# Fitting a minibinder to a bacterial branched-chain amino acid aminotransferase

Our target is a bacterial branched-chain amino acid aminotransferase. The site combines an exposed strand, neighboring helices and nearby loops.

The target sequence is: MSDVYLNGEFIAAEKASISVFDQGFLYGDGIFESFRSVGDHLYQFSHHYRRLVQSAEALNYLIPYTQAELEEVLIELRRRNNLRDVYYRITITRGRGEIGFQRSINNDLTCLIIGR

We start from this 93-residue minibinder: SDADDAAAIAEALAQLQKKANAIAAILASDDDSEPGVHAREIIEVDGKTFVGYISVIVDPDDDGFLITTIQLILVDENGNVLKTVDLTRREKR

Predicted structure:
């Protein structure tokens, strides 16, 4: 089956998991962008990356990737999955938190990229 | 008091709406993607705590319009829903 990119690792989709305390799962607290590639050409990716960063800033996330780093990940994901053209979705959540209304102070984001 | 509670609720909702409008402006762009933001906000007004949920999704359609869907839910500290706002906007891109 296909690989996904999760939190710094390429991993088989059936082995990928997130914490049950992930705030994206619990509360929907997250952002996403979708876009296409044609081979290694990522259609309008500078625009998508810029908007991802703006969305992250609105939620006080710090995106832990440069544009170039994400481009390398996307290209590698396509190659690992033996795809010619890809429809990508980048999903970033606030990550693991506690149940309740207390503020979380540890925001290790969940970063998931799926290509089909 | 009921008057104090109503004022705090109105202020919390205004803060939530302001943030949702800022997010919608970030997501509104002329491309073929379908971006989205879902946020959970802790809002404190006059010693009262509220939880606000924001969902903003933007979908371009084939007719050259952007469809923006905004949903807001304001909840008190006991989990009671206080206000819900649902808006859909269709704008020429």

The binder's first strand pairs with the target backbone at G30 and F32, while its first helix and the following loop meet target H47, R51, Q54 and A58. Every structure and every effect on binding here comes from computation, not from experiment. Each mutant is made from the best design so far, the current lead, and compared with it.

## 1. K19N

We begin in the binder's first helix, where K19 hydrogen-bonds to the backbone of target A58. With K19N, the modelled interface deteriorates sharply, and the binder cannot be placed reliably. Asparagine is probably too short to reach that backbone.

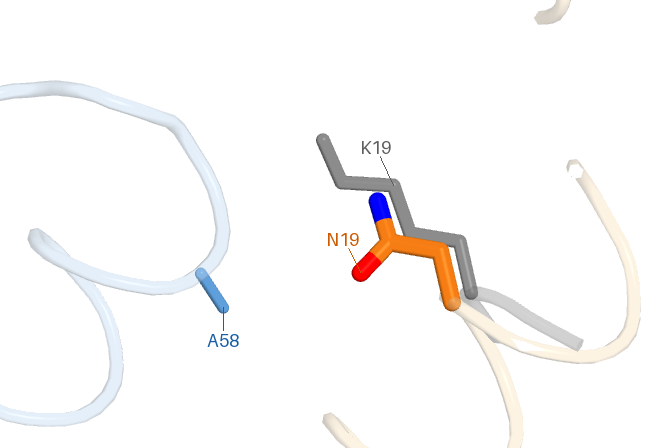
K19N near target A58, with the old side chain in gray, the new one in orange and target residues in blue. These views use one predicted model apiece and draw its polar contacts as dashes; the discussion ignores those that don't recur across predictions.

## 2. S33A

S33A removes a hydroxyl in the binder's loop that hydrogen-bonds to target R51. The modelled interface improves, and we carry S33A forward.

Alanine only grazes target E33, S34, F35, H48 and R51, and binder L27 loses its backbone hydrogen bond to R51. But binder E34 now pairs backbone to backbone with target S34. The longer strand pairing may outweigh the lost bonds.

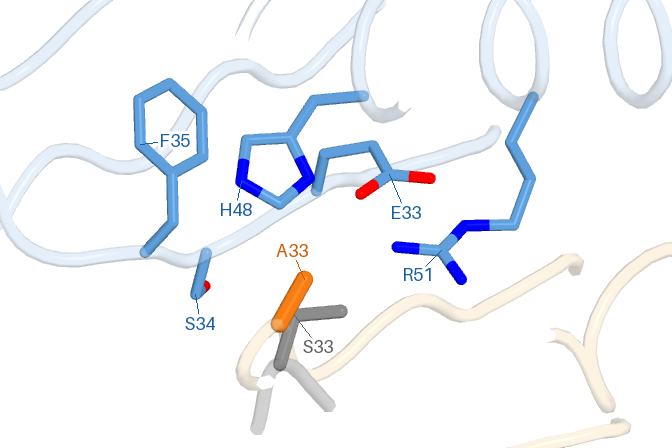
S33A among target E33, S34, F35, H48 and R51.

## 3. Q17L

Q17L puts a hydrophobic side chain at a helix position that has no lasting contact with the target. The modelled interface deteriorates greatly, leaving no dependable pose. The contacts do not explain why.

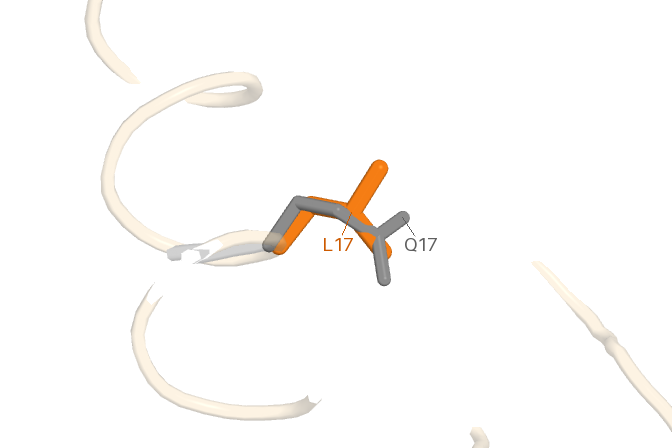
Q17L, with no target residue near enough to draw.

## 4. A39L

On the binder's first strand, A39 rests against target L59, and A39L enlarges it. The result is a steep deterioration of the modelled interface. The binder's placement becomes uncertain, perhaps because a space suited to a methyl group cannot take leucine without displacing the strand.

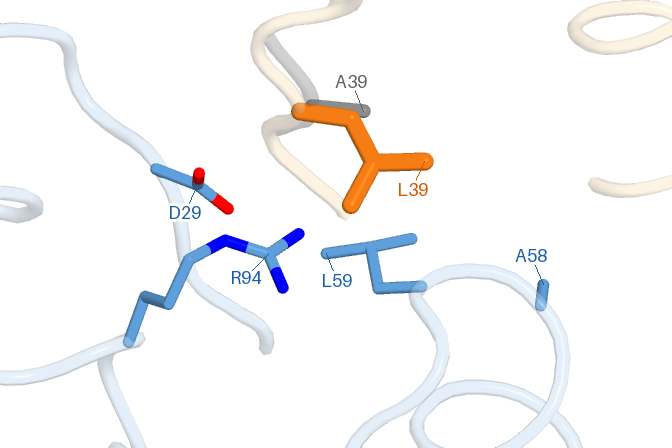
A39L laid onto the earlier design's pose, with target D29, A58, L59 and R94.

## 5. V85K

V85K brings a charge to the binder's fourth strand, where valine makes no persistent target contact. Here the modelled interface improves, so the current lead becomes S33A/V85K. Lysine does not engage the target either. It may simply suit the binder's surface better, though the contacts cannot tell us.

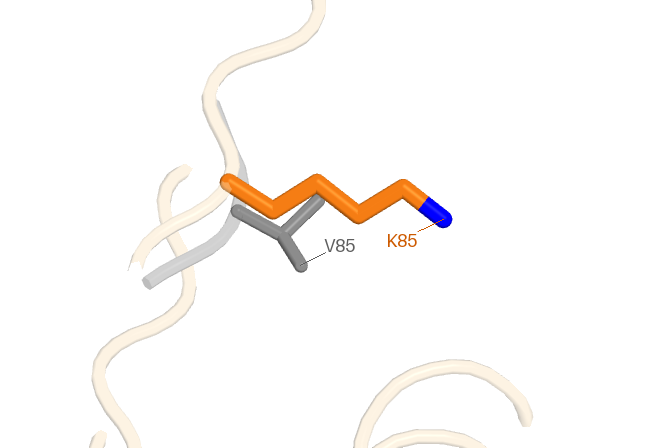
V85K, with no target residue close enough to show.

## 6. L27S

Back in the helix, L27 lies against target R51, and L27S makes it small and polar. The modelled interface deteriorates severely, with no convincing pose. Arginine has a hydrocarbon stretch as well as a charge, and serine probably cannot cover it as leucine does.

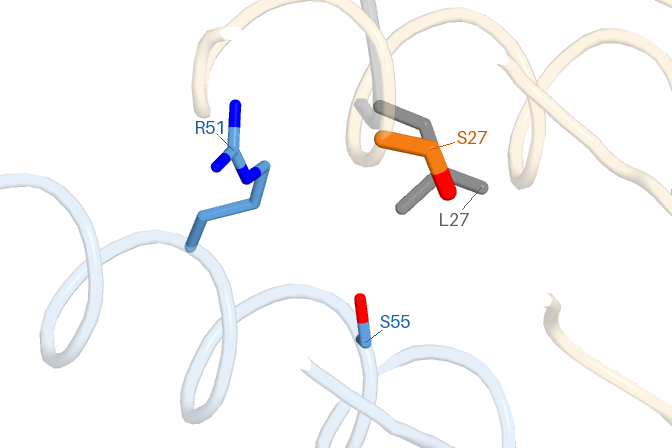
L27S laid onto the earlier design's pose, beside target R51 and S55.

## 7. L27F

L27F offers target R51 an aromatic ring in place of that same leucine. Again the modelled interface deteriorates sharply, and the pose is unresolved. Both a smaller and a larger residue fare badly, which suggests that leucine's size and shape matter.

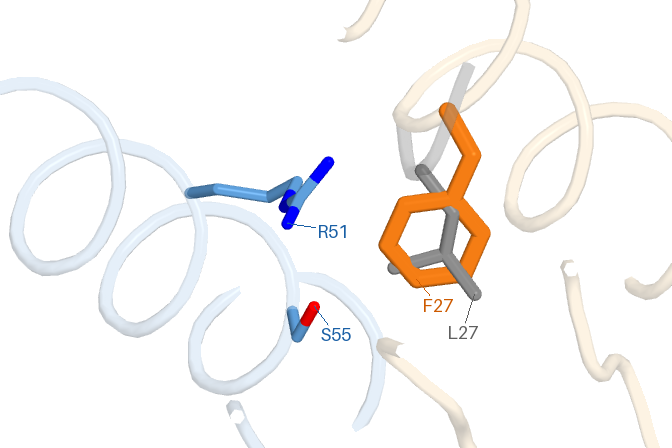
L27F beside target R51 and S55.

## 8. D31S

Binder D31, in the loop, hydrogen-bonds to target H47, touches H47 and H48, and forms a salt bridge with R51. When D31S removes its charge, the modelled interface deteriorates greatly. No reliable arrangement emerges, presumably because a hydroxyl cannot replace a carboxylate against this basic patch.

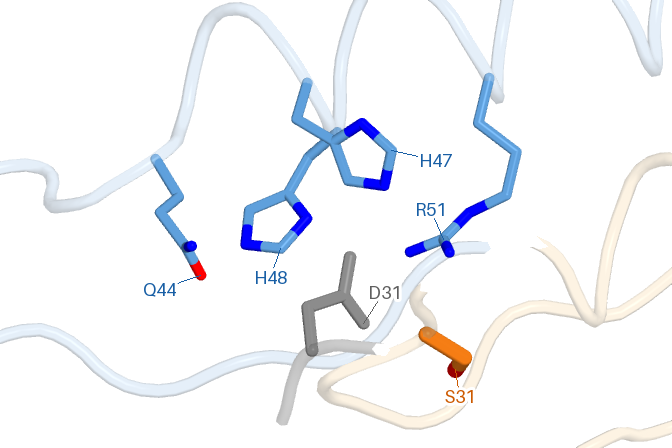
D31S laid onto the earlier design's pose, with target Q44, H47, H48 and R51.

## 9. I26Y

I26Y replaces a helix isoleucine that leans on target Q54. We see a large deterioration in the modelled interface.

Yet tyrosine touches target R51, Q54 and S55, and hydrogen-bonds to both the backbone and side chain of S55. Binder L27 and R40 also gain backbone hydrogen bonds, to target R51 and R103 respectively. These additions do not explain the outcome, although fitting the ring may strain the overall arrangement. More contacts need not mean a better design.

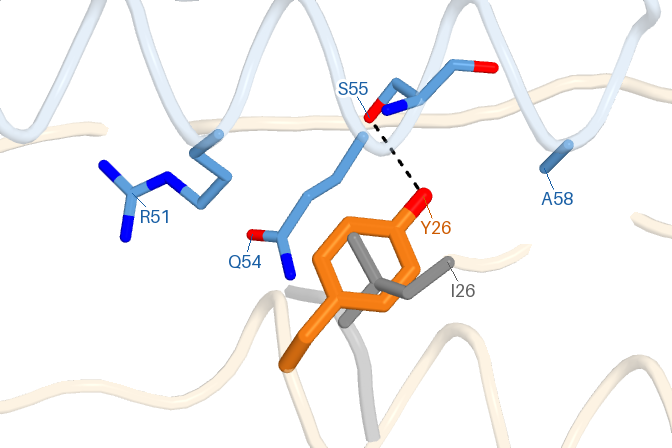
I26Y with target R51, Q54, S55 and A58.

## 10. E41I

In the current lead, E41 on the first strand forms a salt bridge with target R103. E41I makes it hydrophobic, and the modelled interface deteriorates steeply. The binder has no well-defined position, suggesting that the charge pair helps secure this end of the strand.

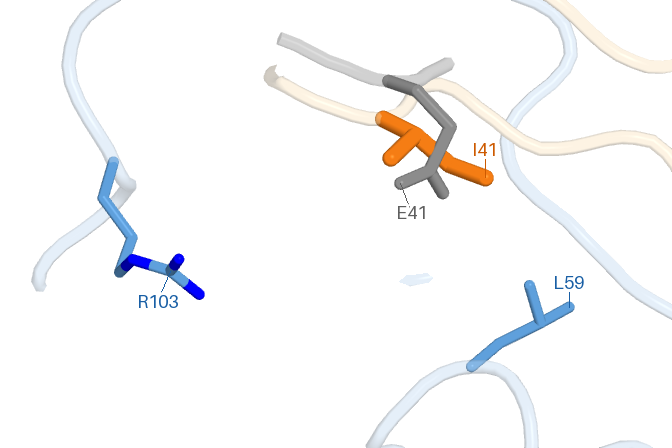
E41I with target L59 and R103.

## 11. S29F

S29F places a large ring in the binder's loop, where serine hydrogen-bonds to target H47. The modelled interface deteriorates by a wide margin. Phenylalanine lies against H47, and binder L27 regains its backbone bond to target R51, but these apparently cannot make up for losing a small hydrogen-bonding side chain.

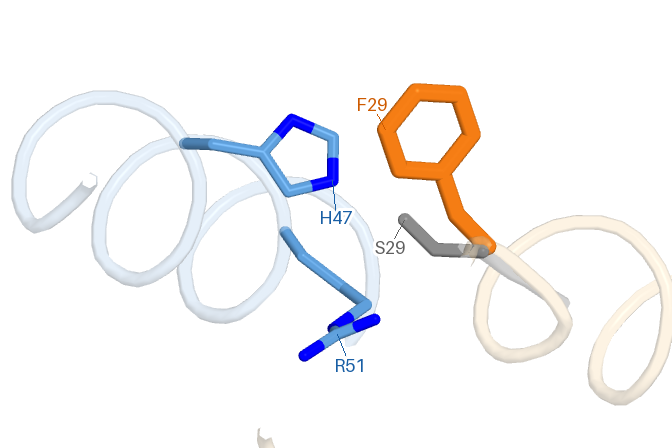
S29F beside target H47 and R51.

## 12. H38F

Binder H38 sits against target G28 and F32 while its backbone pairs with G30. H38F keeps a ring but removes its nitrogens. The modelled interface deteriorates severely, and no trustworthy pose remains. Histidine's polarity or smaller size may be what lets the strands lie together here.

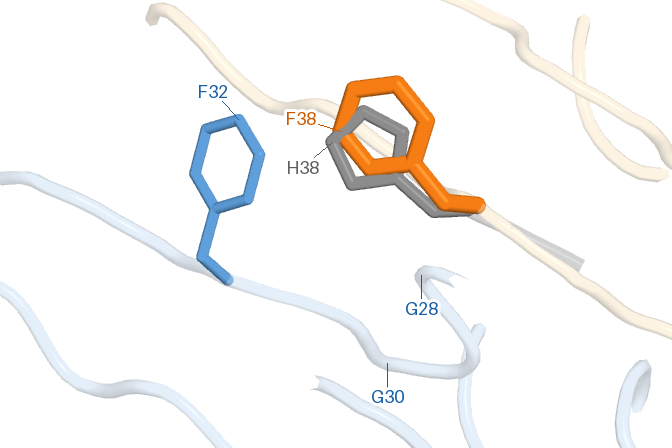
H38F with target G28, G30 and F32.

## 13. P35I

Near the start of the binder's first strand, P35 contacts target R51. With P35I, the modelled interface deteriorates.

Isoleucine touches target E33 and R51. Binder E34 gains contact with target F32, a backbone hydrogen bond to S34 and a salt bridge with R89, but loses its bond to Y87. Binder D31 also lets go of target H47. Proline's rigidity may help hold the preceding loop in place.

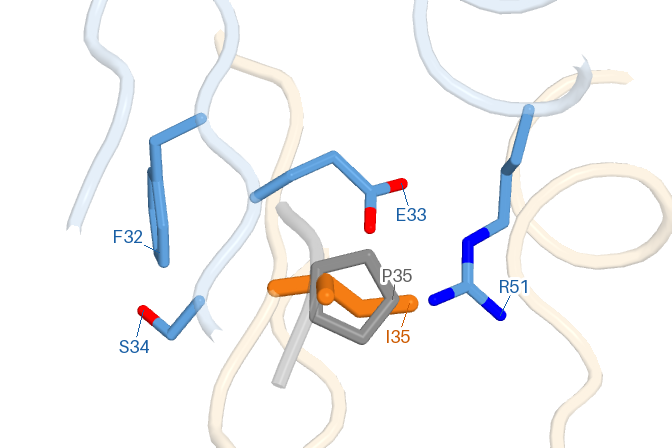
P35I with target F32, E33, S34 and R51.

## 14. D31R

D31R reverses the charge of the aspartate facing target H47, H48 and R51. The modelled interface deteriorates sharply, leaving the binder's placement in doubt. Repulsion from R51 may contribute, but D31S also fares badly, so the lost carboxylate is the likelier common cause.

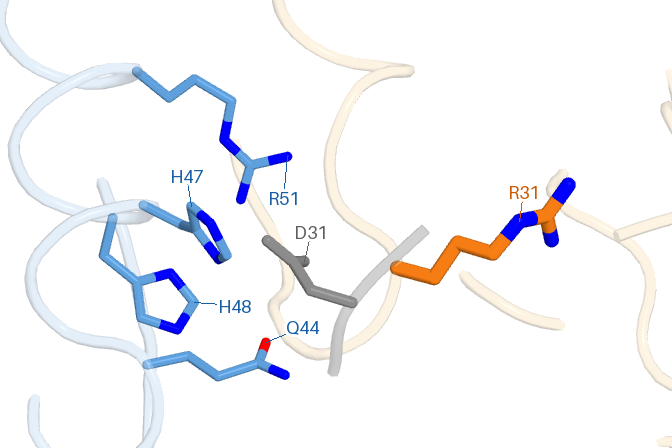
D31R with target Q44, H47, H48 and R51.

## 15. V37I

V37I adds a single carbon to a first-strand valine nestled among target I31, S55 and L59. The modelled interface deteriorates. Isoleucine keeps the same partners, so valine probably fills the available space already.

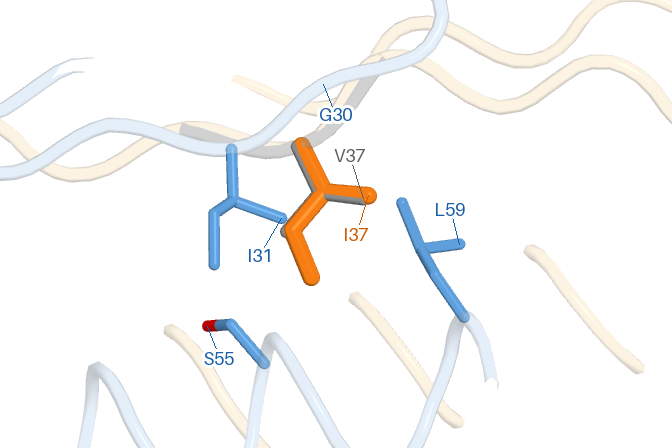
V37I among target G30, I31, S55 and L59.

## 16. I57T

On the binder's second strand, I57 touches target F32, and I57T makes it smaller and more polar. The modelled interface is essentially unchanged, and the current lead keeps isoleucine. Threonine still reaches F32, so its similarly branched shape may be enough.

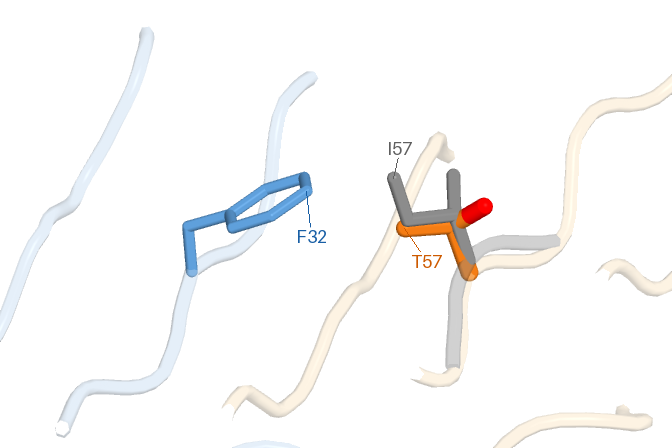
I57T beside target F32.

## 17. S29P

S29P stiffens the binder's loop and removes the hydroxyl that bonds to target H47. This mutant's modelled interface deteriorates. Proline only brushes target R51, although binder A33 now settles against target H48. As with S29F, the missing hydrogen bond is a plausible cause.

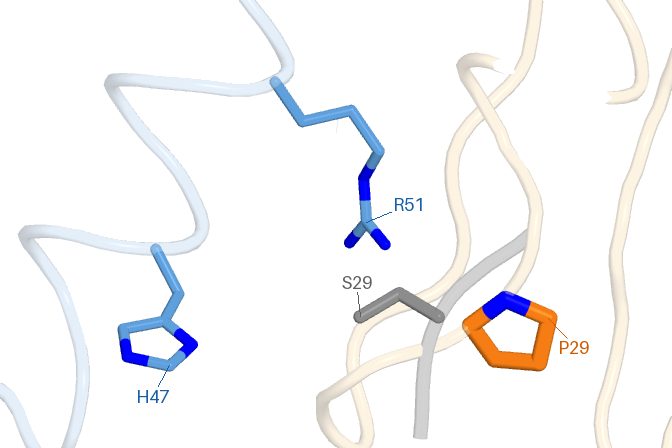
S29P beside target H47 and R51.

## 18. E91Q

E91Q neutralizes a fourth-strand glutamate with no sustained target contact. The modelled interface improves, and we keep the mutation.

Glutamine makes no lasting contact either. Elsewhere, binder V75 now meets target F101, while binder R93 comes near the like-charged target R51. The added hydrophobic contact may outweigh that repulsion, but any link to the mutation is indirect.

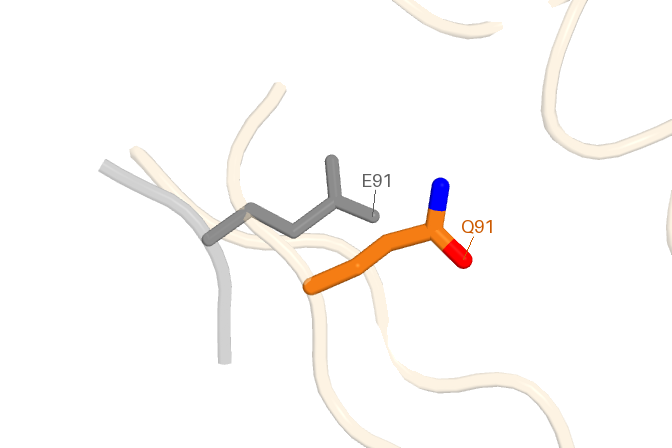
E91Q, with the old binder laid onto the new pose and no target residue near enough to draw.

## The final design and what this target wants

The best design is S33A/V85K/E91Q, whose modelled interface is confidently predicted and greatly improved over the start.

Its sequence is: SDADDAAAIAEALAQLQKKANAIAAILASDDDAEPGVHAREIIEVDGKTFVGYISVIVDPDDDGFLITTIQLILVDENGNVLKTKDLTRRQKR

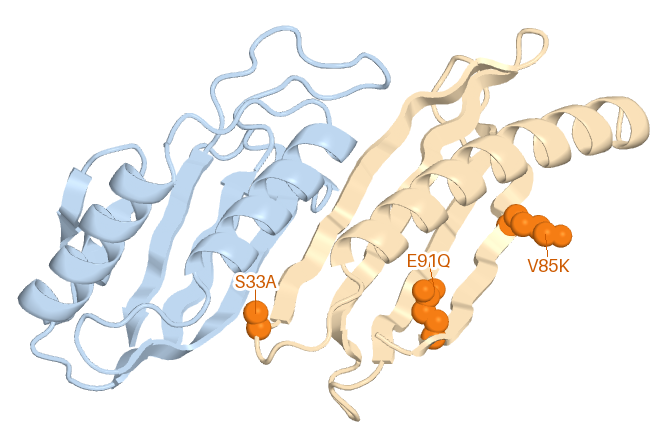
The whole final complex, with the target in pale blue, the binder in pale orange and the side chains changed by S33A/V85K/E91Q as orange spheres.

So what do the predictions favor? First, a binder strand whose backbone at E34, G36 and H38 pairs with target S34, F32 and G30. Along it, they prefer proline at 35, histidine at 38, and compact V37 and A39 against target L59. Binder I42, V51 and V75 supply hydrophobic contact with target F101, though no mutant tests them.

Second, they favor well-placed polar partners: acidic binder D31 and E41 opposite target R51 and R103, a small hydroxyl at binder 29 for target H47, and a long lysine at binder 19 reaching target A58. Binder I26 and L27 do best with their original aliphatic side chains, while position 57 tolerates threonine.

The predictions argue against adding bulk at snug positions, removing those polar partners, or assuming that a residue outside the interface, such as binder Q17, is free to change. The gains come from alanine at binder 33, beside the strand pairing, and from lysine at 85 and glutamine at 91, away from direct contact.